Client: One arginine stands out on my target, the KTSC domain-containing protein from Mesorhizobium sp. It sits in a loop, where both chains of my starting antibody Fv meet it.

The target: MPSTSVRKTASDPERKVLSVWFVASGKRYEFEEVPPETFAAFTAAFAKGRFFNEHIRNRFRYRQVAAGNDAG

The starting Fv: VH: EVQLVESGGGLVQPGGSLRLSCAASGFTISDGSMHWVRQAPGKGLEWVARINPYTGITRYADSVKGRFTISADTSKNTAYLQMNSLRAEDTAVYYCARNAPDEDELIGGPYYWGQGTLVTVSS VL: DIQMTQSPSSLSASVGDRVTITCRASQDITKGGSKSLAWYQQKPGKAPKLLIYWIDNLASGVPSRFSGSGSGTDFTLTISSLQPEDFATYYCQQVYSYQETFGQGTKVEIK

In silico complex, binder last:
């Protein structure tokens, strides 16, 4: 996934979840069991998309989340 | 080409132990979760265990918790299932499996499967 | 632990028939918008093959006659026009909880 395809992120360190919204696919994913040091590094990263590809992708369990839930 | 090859199955008496191996090639096991899934003869699939080799986090089915241990040796690109205190109901073909890395789709389930190794627990 | 119950346990159908298999979870597995449900095909003597992931996404190489749908506790796999090569047993799997349980399976036989 190219570094420019990440539209938005949201961190929830208490639940150990990182949410990612992708521009190209329009899909949202939740990455799970993410340790606190990874959230800190991601927040500090200049190139979020590059960080995602190097340190998040293929490292953590994830789930796709339906976009329609936010409409309710 | 991605391959998963299970080994270590065989005949074992109740109460015994056995260690299964899942040798991976065509990918690095730290790049995704590894699973064990078993199937008793003539029965359905039963998820057994998962490990994330990158974080070391493990999860188990209630039916094997405390008796089975999943582990990974990233230097050998191999996952393992240590099975202790074996019972007749543990008799099954044991598959290892993993999710596919797919940069554009993020596939949501085990995609690559081995061909399985038979474990028979019998007196 | 989340129990997954498939219906029917087996069915027999003719080539060209529309086939629907259901999977019911013991609790809502779509909370928070989660789509954590997959379908597998297994032929005798072979490992399972992933068909559908995230409820309704076809895995690579899976024919378009296969589709998935559902929400809450109720999910379906549909084969729109059954083919001879679709003779197999089908399983659902929830990946919502950390114990990623399978349904008991549905055997599809071609008449």
């Amino acid at each position: 996934m190219p570094s420019t395809s990440v539209r938005k992120t949201a961190s929830d360190p208490e639940r150990k979840v990182l949410s990612v919204w992708f521009v190209a696919s329009g899909k949202r994913y939740e990455f799970e069991e993410v340790p606190p040091e990874t959230f800190a590094a991601f927040t500090a990263a200049f190139a979020k998309g590059r960080f995602f590809n190097e340190h998040i992708r293929n490292r953590f369990r994830y789930r796709q989340v339906a976009a329609g839930n936010d409409a309710g | 080409e991605v391959q998963l090859v299970e080994s270590g199955g065989g005949l074992v008496q109740p109460g015994g132990s056995l260690r299964l191996s899942c040798a991976a090639s065509g990918f690095t096991i730290s790049d995704g979760s590894m699973h064990w899934v078993r199937q008793a003869p003539g029965k359905g699939l039963e998820w057994v265990a998962r490990i994330n080799p990158y974080t070391g986090i493990t999860r188990y089915a209630d039916s094997v918790k405390g008796r089975f241990t999943i582990s990974a040796d990233t230097s050998k690109n191999t996952a393992y299932l240590q099975m202790n205190s074996l019972r007749a109901e543990d008799t099954a073909v044991y598959y290892c499996a993993r999710n596919a890395p797919d940069e554009d789709e993020l596939i949501g389930g085990p995609y690559y499967w081995g061909q399985g190794t038979l474990v028979t627990v019998s007196s | 632990d989340i129990q997954m119950t498939q219906s029917p346990s087996s069915l027999s159908a003719s080539v060209g028939d529309r086939v629907t298999i259901t999977c019911r979870a013991s609790q809502d597995i779509t909370k928070g918008g989660s789509k954590s449900l997959a379908w597998y095909q297994q032929k005798p003597g072979k490992a399972p093959k992933l068909l559908i992931y995230w409820i309704d996404n076809l895995a690579s190489g899976v024919p378009s006659r296969f589709s998935g749908s559902g929400s809450g506790t109720d999910f379906t796999l549909t084969i729109s026009s059954l083919q001879p090569e679709d003779f197999a047993t089908y399983y659902c799997q929830q990946v919502y909880s950390y114990q990623e349980t399978f349904g008991q399976g549905t055997k599809v036989e071609i008449k």

Consultant: That is target Arg61, numbering sequentially along each chain rather than by an antibody scheme. It forms a salt bridge with light-chain Glu100 and hydrogen bonds with the light-chain CDR3 backbone. Every structure and outcome here, however plausible, is computed rather than measured.

Client: Light-chain Val95 makes one of those backbone bonds. Does V95T enhance predicted binding?

Consultant: Yes, enhanced, and this variant becomes the running best. Threonine keeps the bond to target Arg61. Its shape resembles valine's, and its hydroxyl may suit the polar surroundings, but no new contact explains the gain.

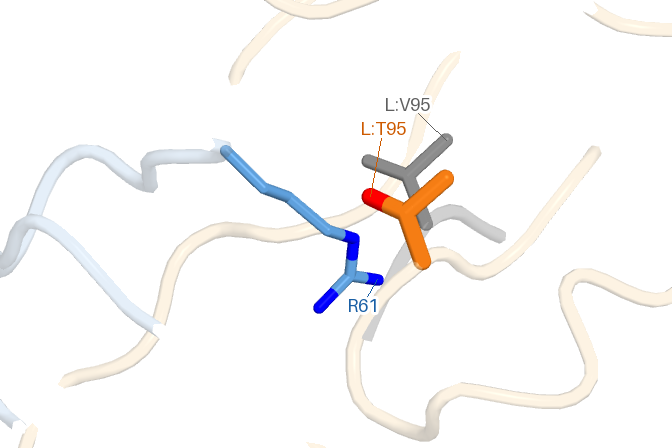
Light-chain V95T beside target Arg61, with the old side chain gray, the new one orange and target residues blue. Dashes in these pictures mark polar contacts in a single prediction; the discussion ignores those that don't recur across predictions.

Client: Light-chain Gly32, in CDR1, only grazes target Val65. Is predicted binding up, down or flat after G32Y?

Consultant: Sharply down, with no reliable bound arrangement. The loop may need glycine's flexibility, or lack room for a ring.

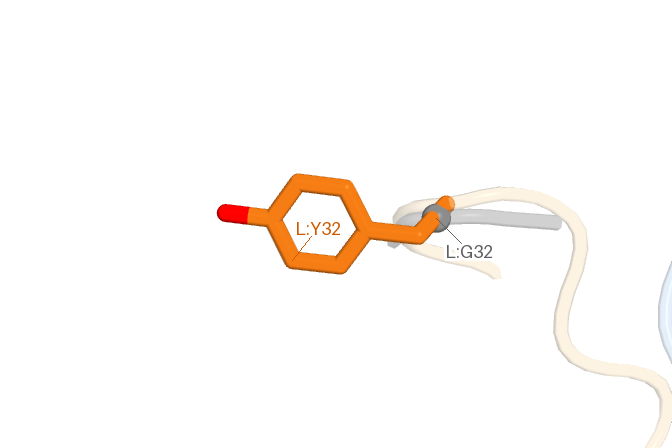
Light-chain G32Y, with no target residue near enough to draw.

Client: Heavy-chain Asn52, in CDR2, hydrogen-bonds to the backbone of target Arg59. Characterise the predicted outcome of N52E.

Consultant: Severely impaired binding, and the antibody finds no convincing placement. Glutamate is longer and charged, probably a poor fit so close to the target's backbone.

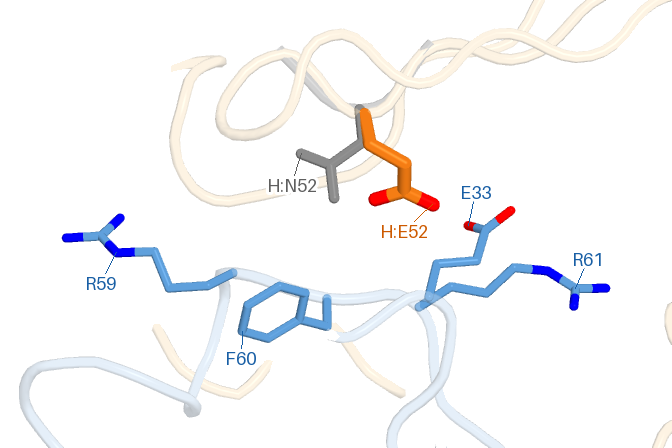
Heavy-chain N52E laid onto the earlier pose, near target Glu33, Arg59, Phe60 and Arg61.

Client: In the light chain, Ser34 hydrogen-bonds to target Arg63, Thr95 bonds to target Arg61 through its backbone, and Tyr98 lies against target Glu33 and Arg61. Evaluate S34P, T95P and Y98L together: better, worse or equivalent?

Consultant: A far worse predicted binder, with no dependable structure for the complex. Prolines restrict the backbone and could distort both loops, but I cannot single out one change.

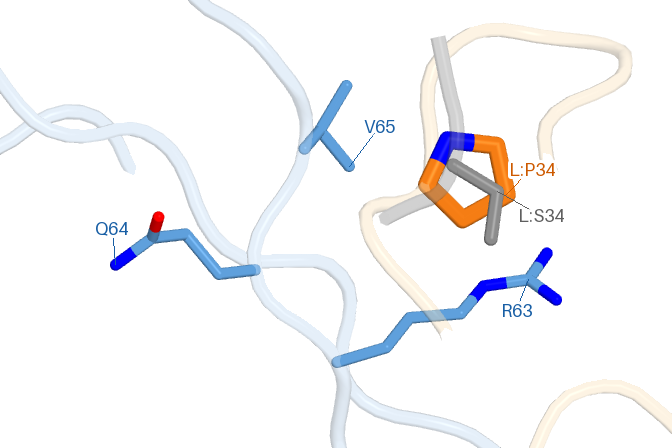
Light-chain S34P near target Arg63, Gln64 and Val65.

Client: Back to heavy-chain Asn52 and its bond to the target's Arg59 backbone. Is predicted binding enhanced by N52S?

Consultant: No, greatly diminished, again without a trustworthy pose. Serine may be too short either to make that bond or to fill the space.

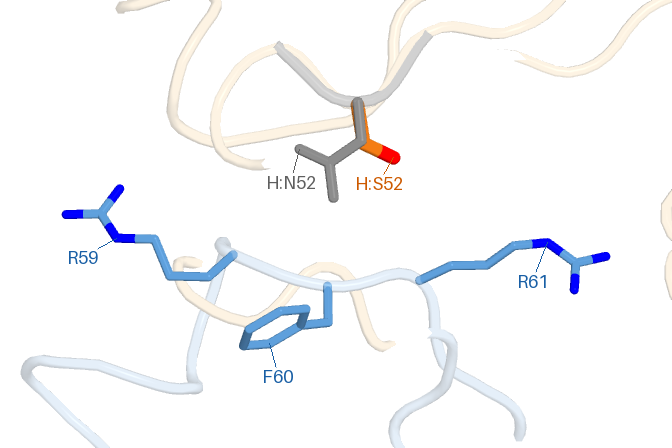
Heavy-chain N52S laid onto the earlier pose, near target Arg59, Phe60 and Arg61.

Client: Heavy-chain Glu103, in CDR3, lightly brushes target Arg57. Up, down or flat after E103D?

Consultant: Predicted binding is up, giving a new running best. Aspartate still hardly reaches that arginine, but neighbouring heavy-chain Asp102 now rests against target Arg57 and Asn58 and hydrogen-bonds to the latter's backbone. The shorter side chain perhaps lets the loop settle closer.

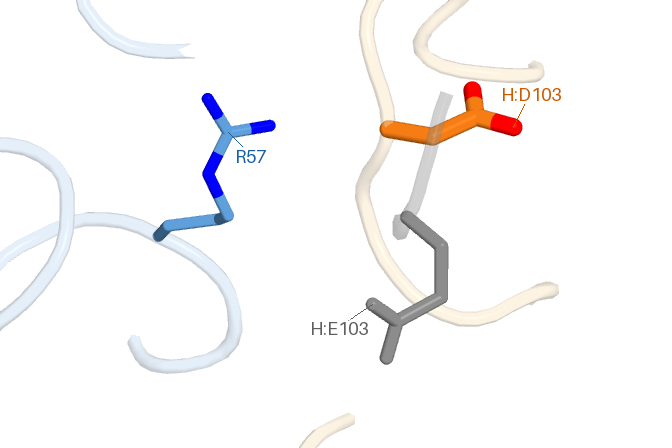
Heavy-chain E103D beside target Arg57.

Client: Heavy-chain Leu106 nestles against target Phe22, Tyr29 and Tyr62. Light-chain Ser34 bonds to target Arg63, and light-chain Asn57 skims target Gln64. Characterise heavy-chain L106F with light-chain S34A and N57D.

Consultant: Improved predicted binding, so all three carry forward. Phenylalanine keeps leucine's partners and also reaches target Phe31 and Phe52. Alanine trades the hydrogen bond for packing on target Arg63, which light-chain Tyr96 now lies against too, while aspartate stays peripheral. A better-filled aromatic pocket is an appealing explanation, but no variant isolates it.

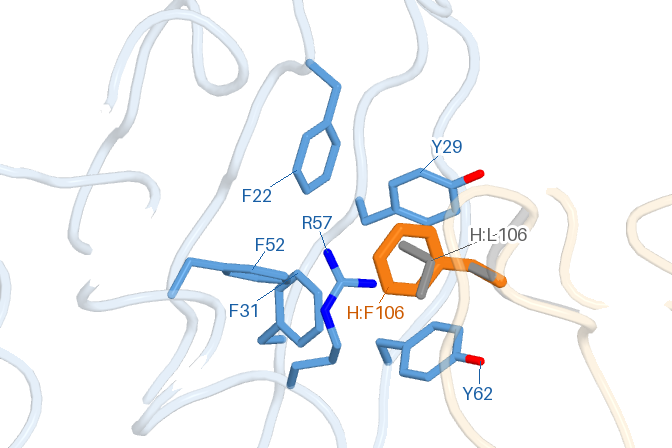
Heavy-chain L106F among target Phe22, Tyr29, Phe31, Phe52, Arg57 and Tyr62.

Client: In the heavy chain, Ser33 has no steady contact, Ile57 leans on target Glu33, and Pro101 grazes target Asn58. Evaluate S33F, I57R and P101S together.

Consultant: Equivalent in the predictions, so the running best stands. Phenylalanine meets target Phe60 and Arg61, arginine forms a salt bridge with target Glu33, and serine's backbone bonds to target Asn58. However, heavy-chain Arg50 loses its own bridge to that glutamate, and heavy-chain Asp31 and Thr55 lose packing. Gains and losses may cancel.

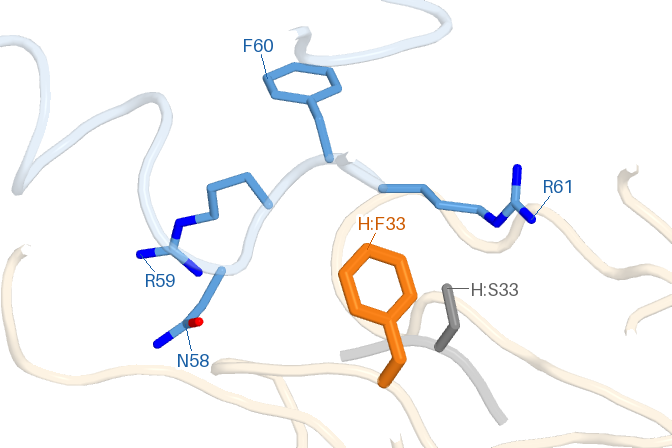
Heavy-chain S33F near target Asn58, Arg59, Phe60 and Arg61.

Client: Light-chain Ser36 sits just within reach of target Arg63. Does S36L enhance predicted binding?

Consultant: No, it is much diminished, and no credible complex emerges. Leucine may crowd CDR1 where it runs along the target's strand.

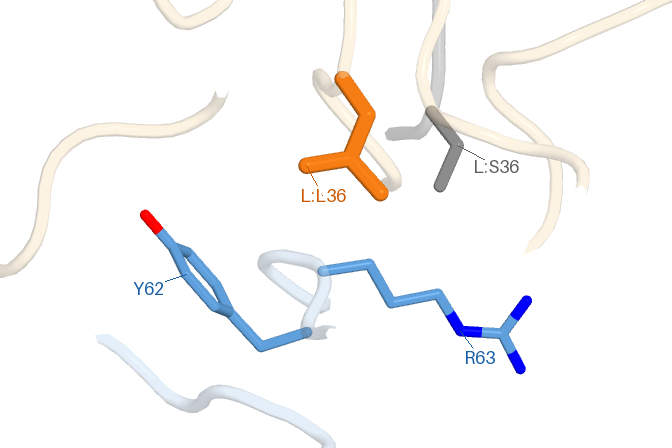
Light-chain S36L near target Tyr62 and Arg63.

Client: Heavy-chain Asn52 still bonds to the target's Arg59 backbone. Up, down or flat after N52I?

Consultant: Flat, as modelled, and not adopted. Isoleucine gives up the bond but presses against target Phe60 and Arg61. Heavy-chain Gly32 gains a bond to target Asn58, and heavy-chain Asn99 and Pro101 engage target Tyr62, while heavy-chain Asp102 loses several contacts. Apparently packing can replace the hydrogen bond, which glutamate and serine may be unable to offer.

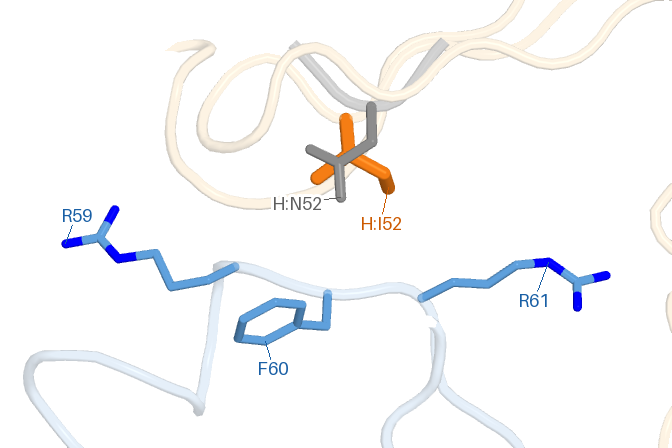
Heavy-chain N52I beside target Arg59, Phe60 and Arg61.

Client: Heavy-chain Arg59 forms a salt bridge with target Glu33. Characterise R59H.

Consultant: Essentially unchanged predicted binding, so arginine stays. Histidine touches and hydrogen-bonds to the same glutamate, and the backbone of heavy-chain Asp102 gains a bond to target Arg57. A polar partner seems sufficient here.

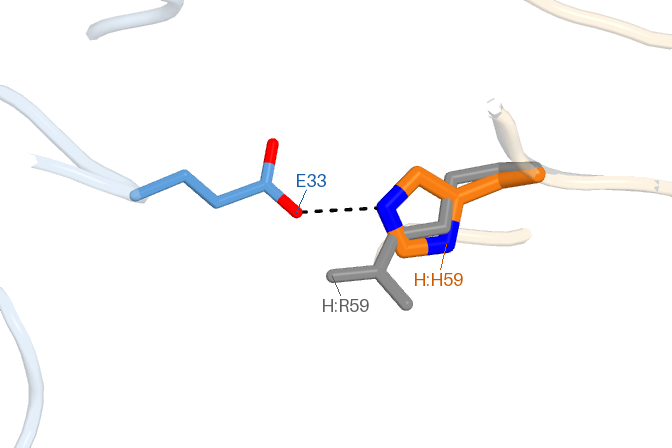
Heavy-chain R59H beside target Glu33.

Client: In the heavy chain, Ser30 brushes target Asn58 and Arg59. Asp102 touches target Arg57 and bonds to target Asn58 and Tyr62, and Phe106 occupies the aromatic pocket. Evaluate S30D, D102A and F106N together.

Consultant: A much worse binder by prediction, with no settled pose. A small polar amide among aromatic rings is a likely cost, though this variant alone cannot separate the three.

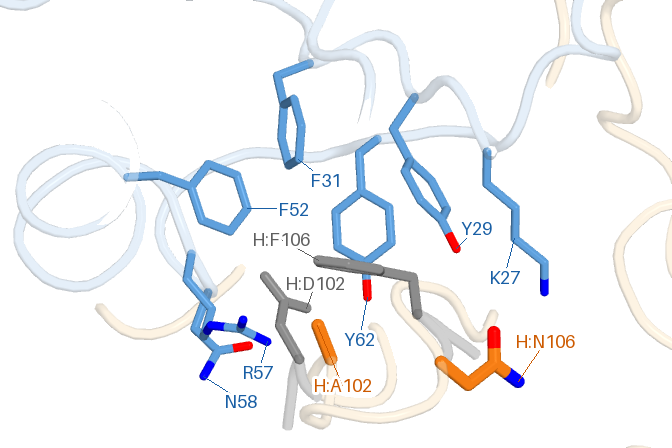
Heavy-chain F106N and D102A near target Tyr29, Phe31, Phe52, Arg57, Asn58 and Tyr62.

Client: Light-chain Tyr98 rests on target Glu33 and Arg61. Is predicted binding enhanced by Y98Q?

Consultant: No, essentially unaltered, and tyrosine stays. Glutamine only skims those two and target Glu32. Heavy-chain Arg50 loses its salt bridge, while heavy-chain Asp102 gains a backbone bond to target Arg57. The ring appears dispensable, which casts more suspicion on the prolines that accompanied Y98L.

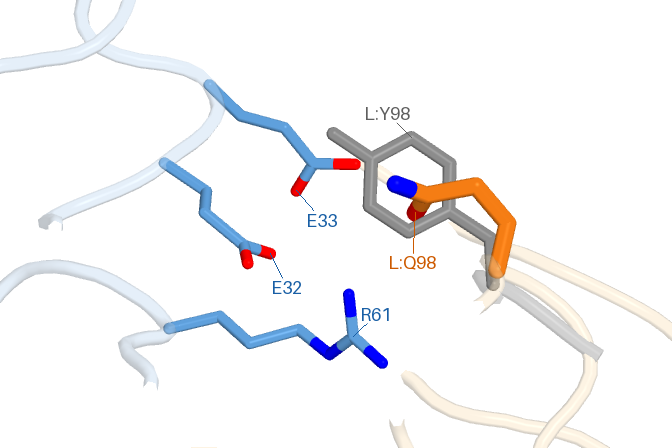
Light-chain Y98Q near target Glu32, Glu33 and Arg61.

Client: Take heavy-chain Asp102 alone, with its contacts to target Arg57, Asn58 and Tyr62. Up, down or flat after D102A?

Consultant: Predicted binding is flat, and the running best holds. Alanine loses the side-chain bonds, but its backbone bonds to target Arg57 and Asn58. The loop's position may matter more than the carboxylate, and the earlier collapse more probably involves F106N or S30D.

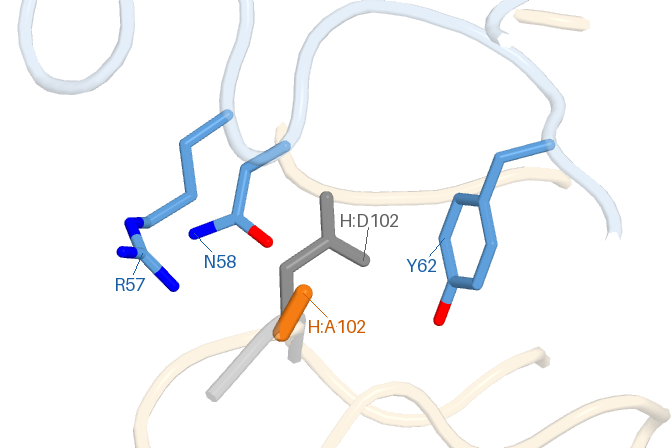
Heavy-chain D102A near target Arg57, Asn58 and Tyr62.

Client: Heavy-chain Tyr54 lies against target Arg59, heavy-chain Ile57 against target Glu33, and light-chain Tyr96 against target Arg63. Characterise heavy-chain Y54G and I57R with light-chain Y96F.

Consultant: Impaired predicted binding. Glycine and phenylalanine make only glancing contact. The new arginine bridges to target Glu33, again as heavy-chain Arg50 lets go, and heavy-chain Asp31 loses its bridge to target Arg59. Heavy-chain Thr55 picks up that arginine and light-chain Tyr98 bonds to target Glu32, seemingly without compensating. Lost tyrosine packing may be responsible, but neither change is tested alone.

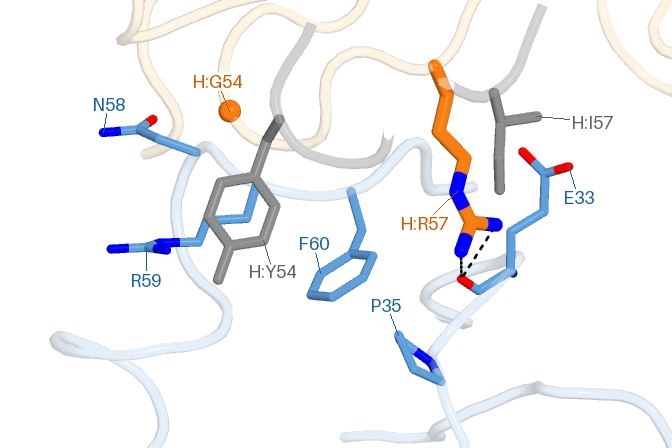
Heavy-chain I57R and Y54G near target Glu33, Asn58, Arg59 and Phe60.

Client: Which design comes out best overall?

Consultant: The one with heavy-chain E103D and L106F and light-chain S34A, N57D and V95T. It is predicted to bind far better than the start, with moderate confidence in the modelled interface.

Its sequence: VH: EVQLVESGGGLVQPGGSLRLSCAASGFTISDGSMHWVRQAPGKGLEWVARINPYTGITRYADSVKGRFTISADTSKNTAYLQMNSLRAEDTAVYYCARNAPDDDEFIGGPYYWGQGTLVTVSS VL: DIQMTQSPSSLSASVGDRVTITCRASQDITKGGAKSLAWYQQKPGKAPKLLIYWIDDLASGVPSRFSGSGSGTDFTLTISSLQPEDFATYYCQQTYSYQETFGQGTKVEIK

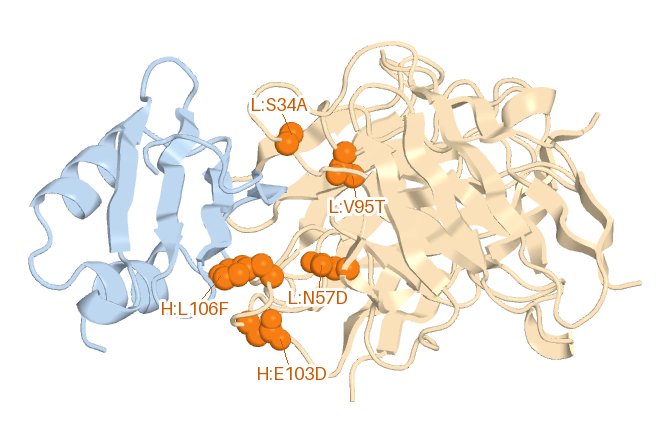
The final complex, with the target pale blue, the binder pale orange and side chains that differ from the start as orange spheres.

Client: What does this target want from a binder?

Consultant: The predictions favor a large hydrophobic side chain at heavy-chain 106, facing target Phe22, Tyr29, Phe31, Phe52 and Tyr62. Acids meet the target's arginines: heavy-chain Asp104 for Arg57, heavy-chain Asp31 for Arg59 and light-chain Glu100 for Arg61. Target Glu33 takes basic or hydrogen-bonding partners, with no sign that an extra arginine helps. Along target Arg61 to Ala66, the favored design uses backbone hydrogen bonds and the packing of light-chain Lys35, Trp54 and Tyr96.

They also favor threonine at light-chain 95, aspartate at heavy-chain 103, and asparagine or isoleucine at heavy-chain 52, while heavy-chain 59 and 102 and light-chain 98 show some tolerance. They argue against bulk at light-chain 32 and 36 and glutamate or serine at heavy-chain 52. Less certainly, they disfavor prolines at light-chain 34 and 95, removing the ring at heavy-chain 54, and a polar residue in the aromatic pocket.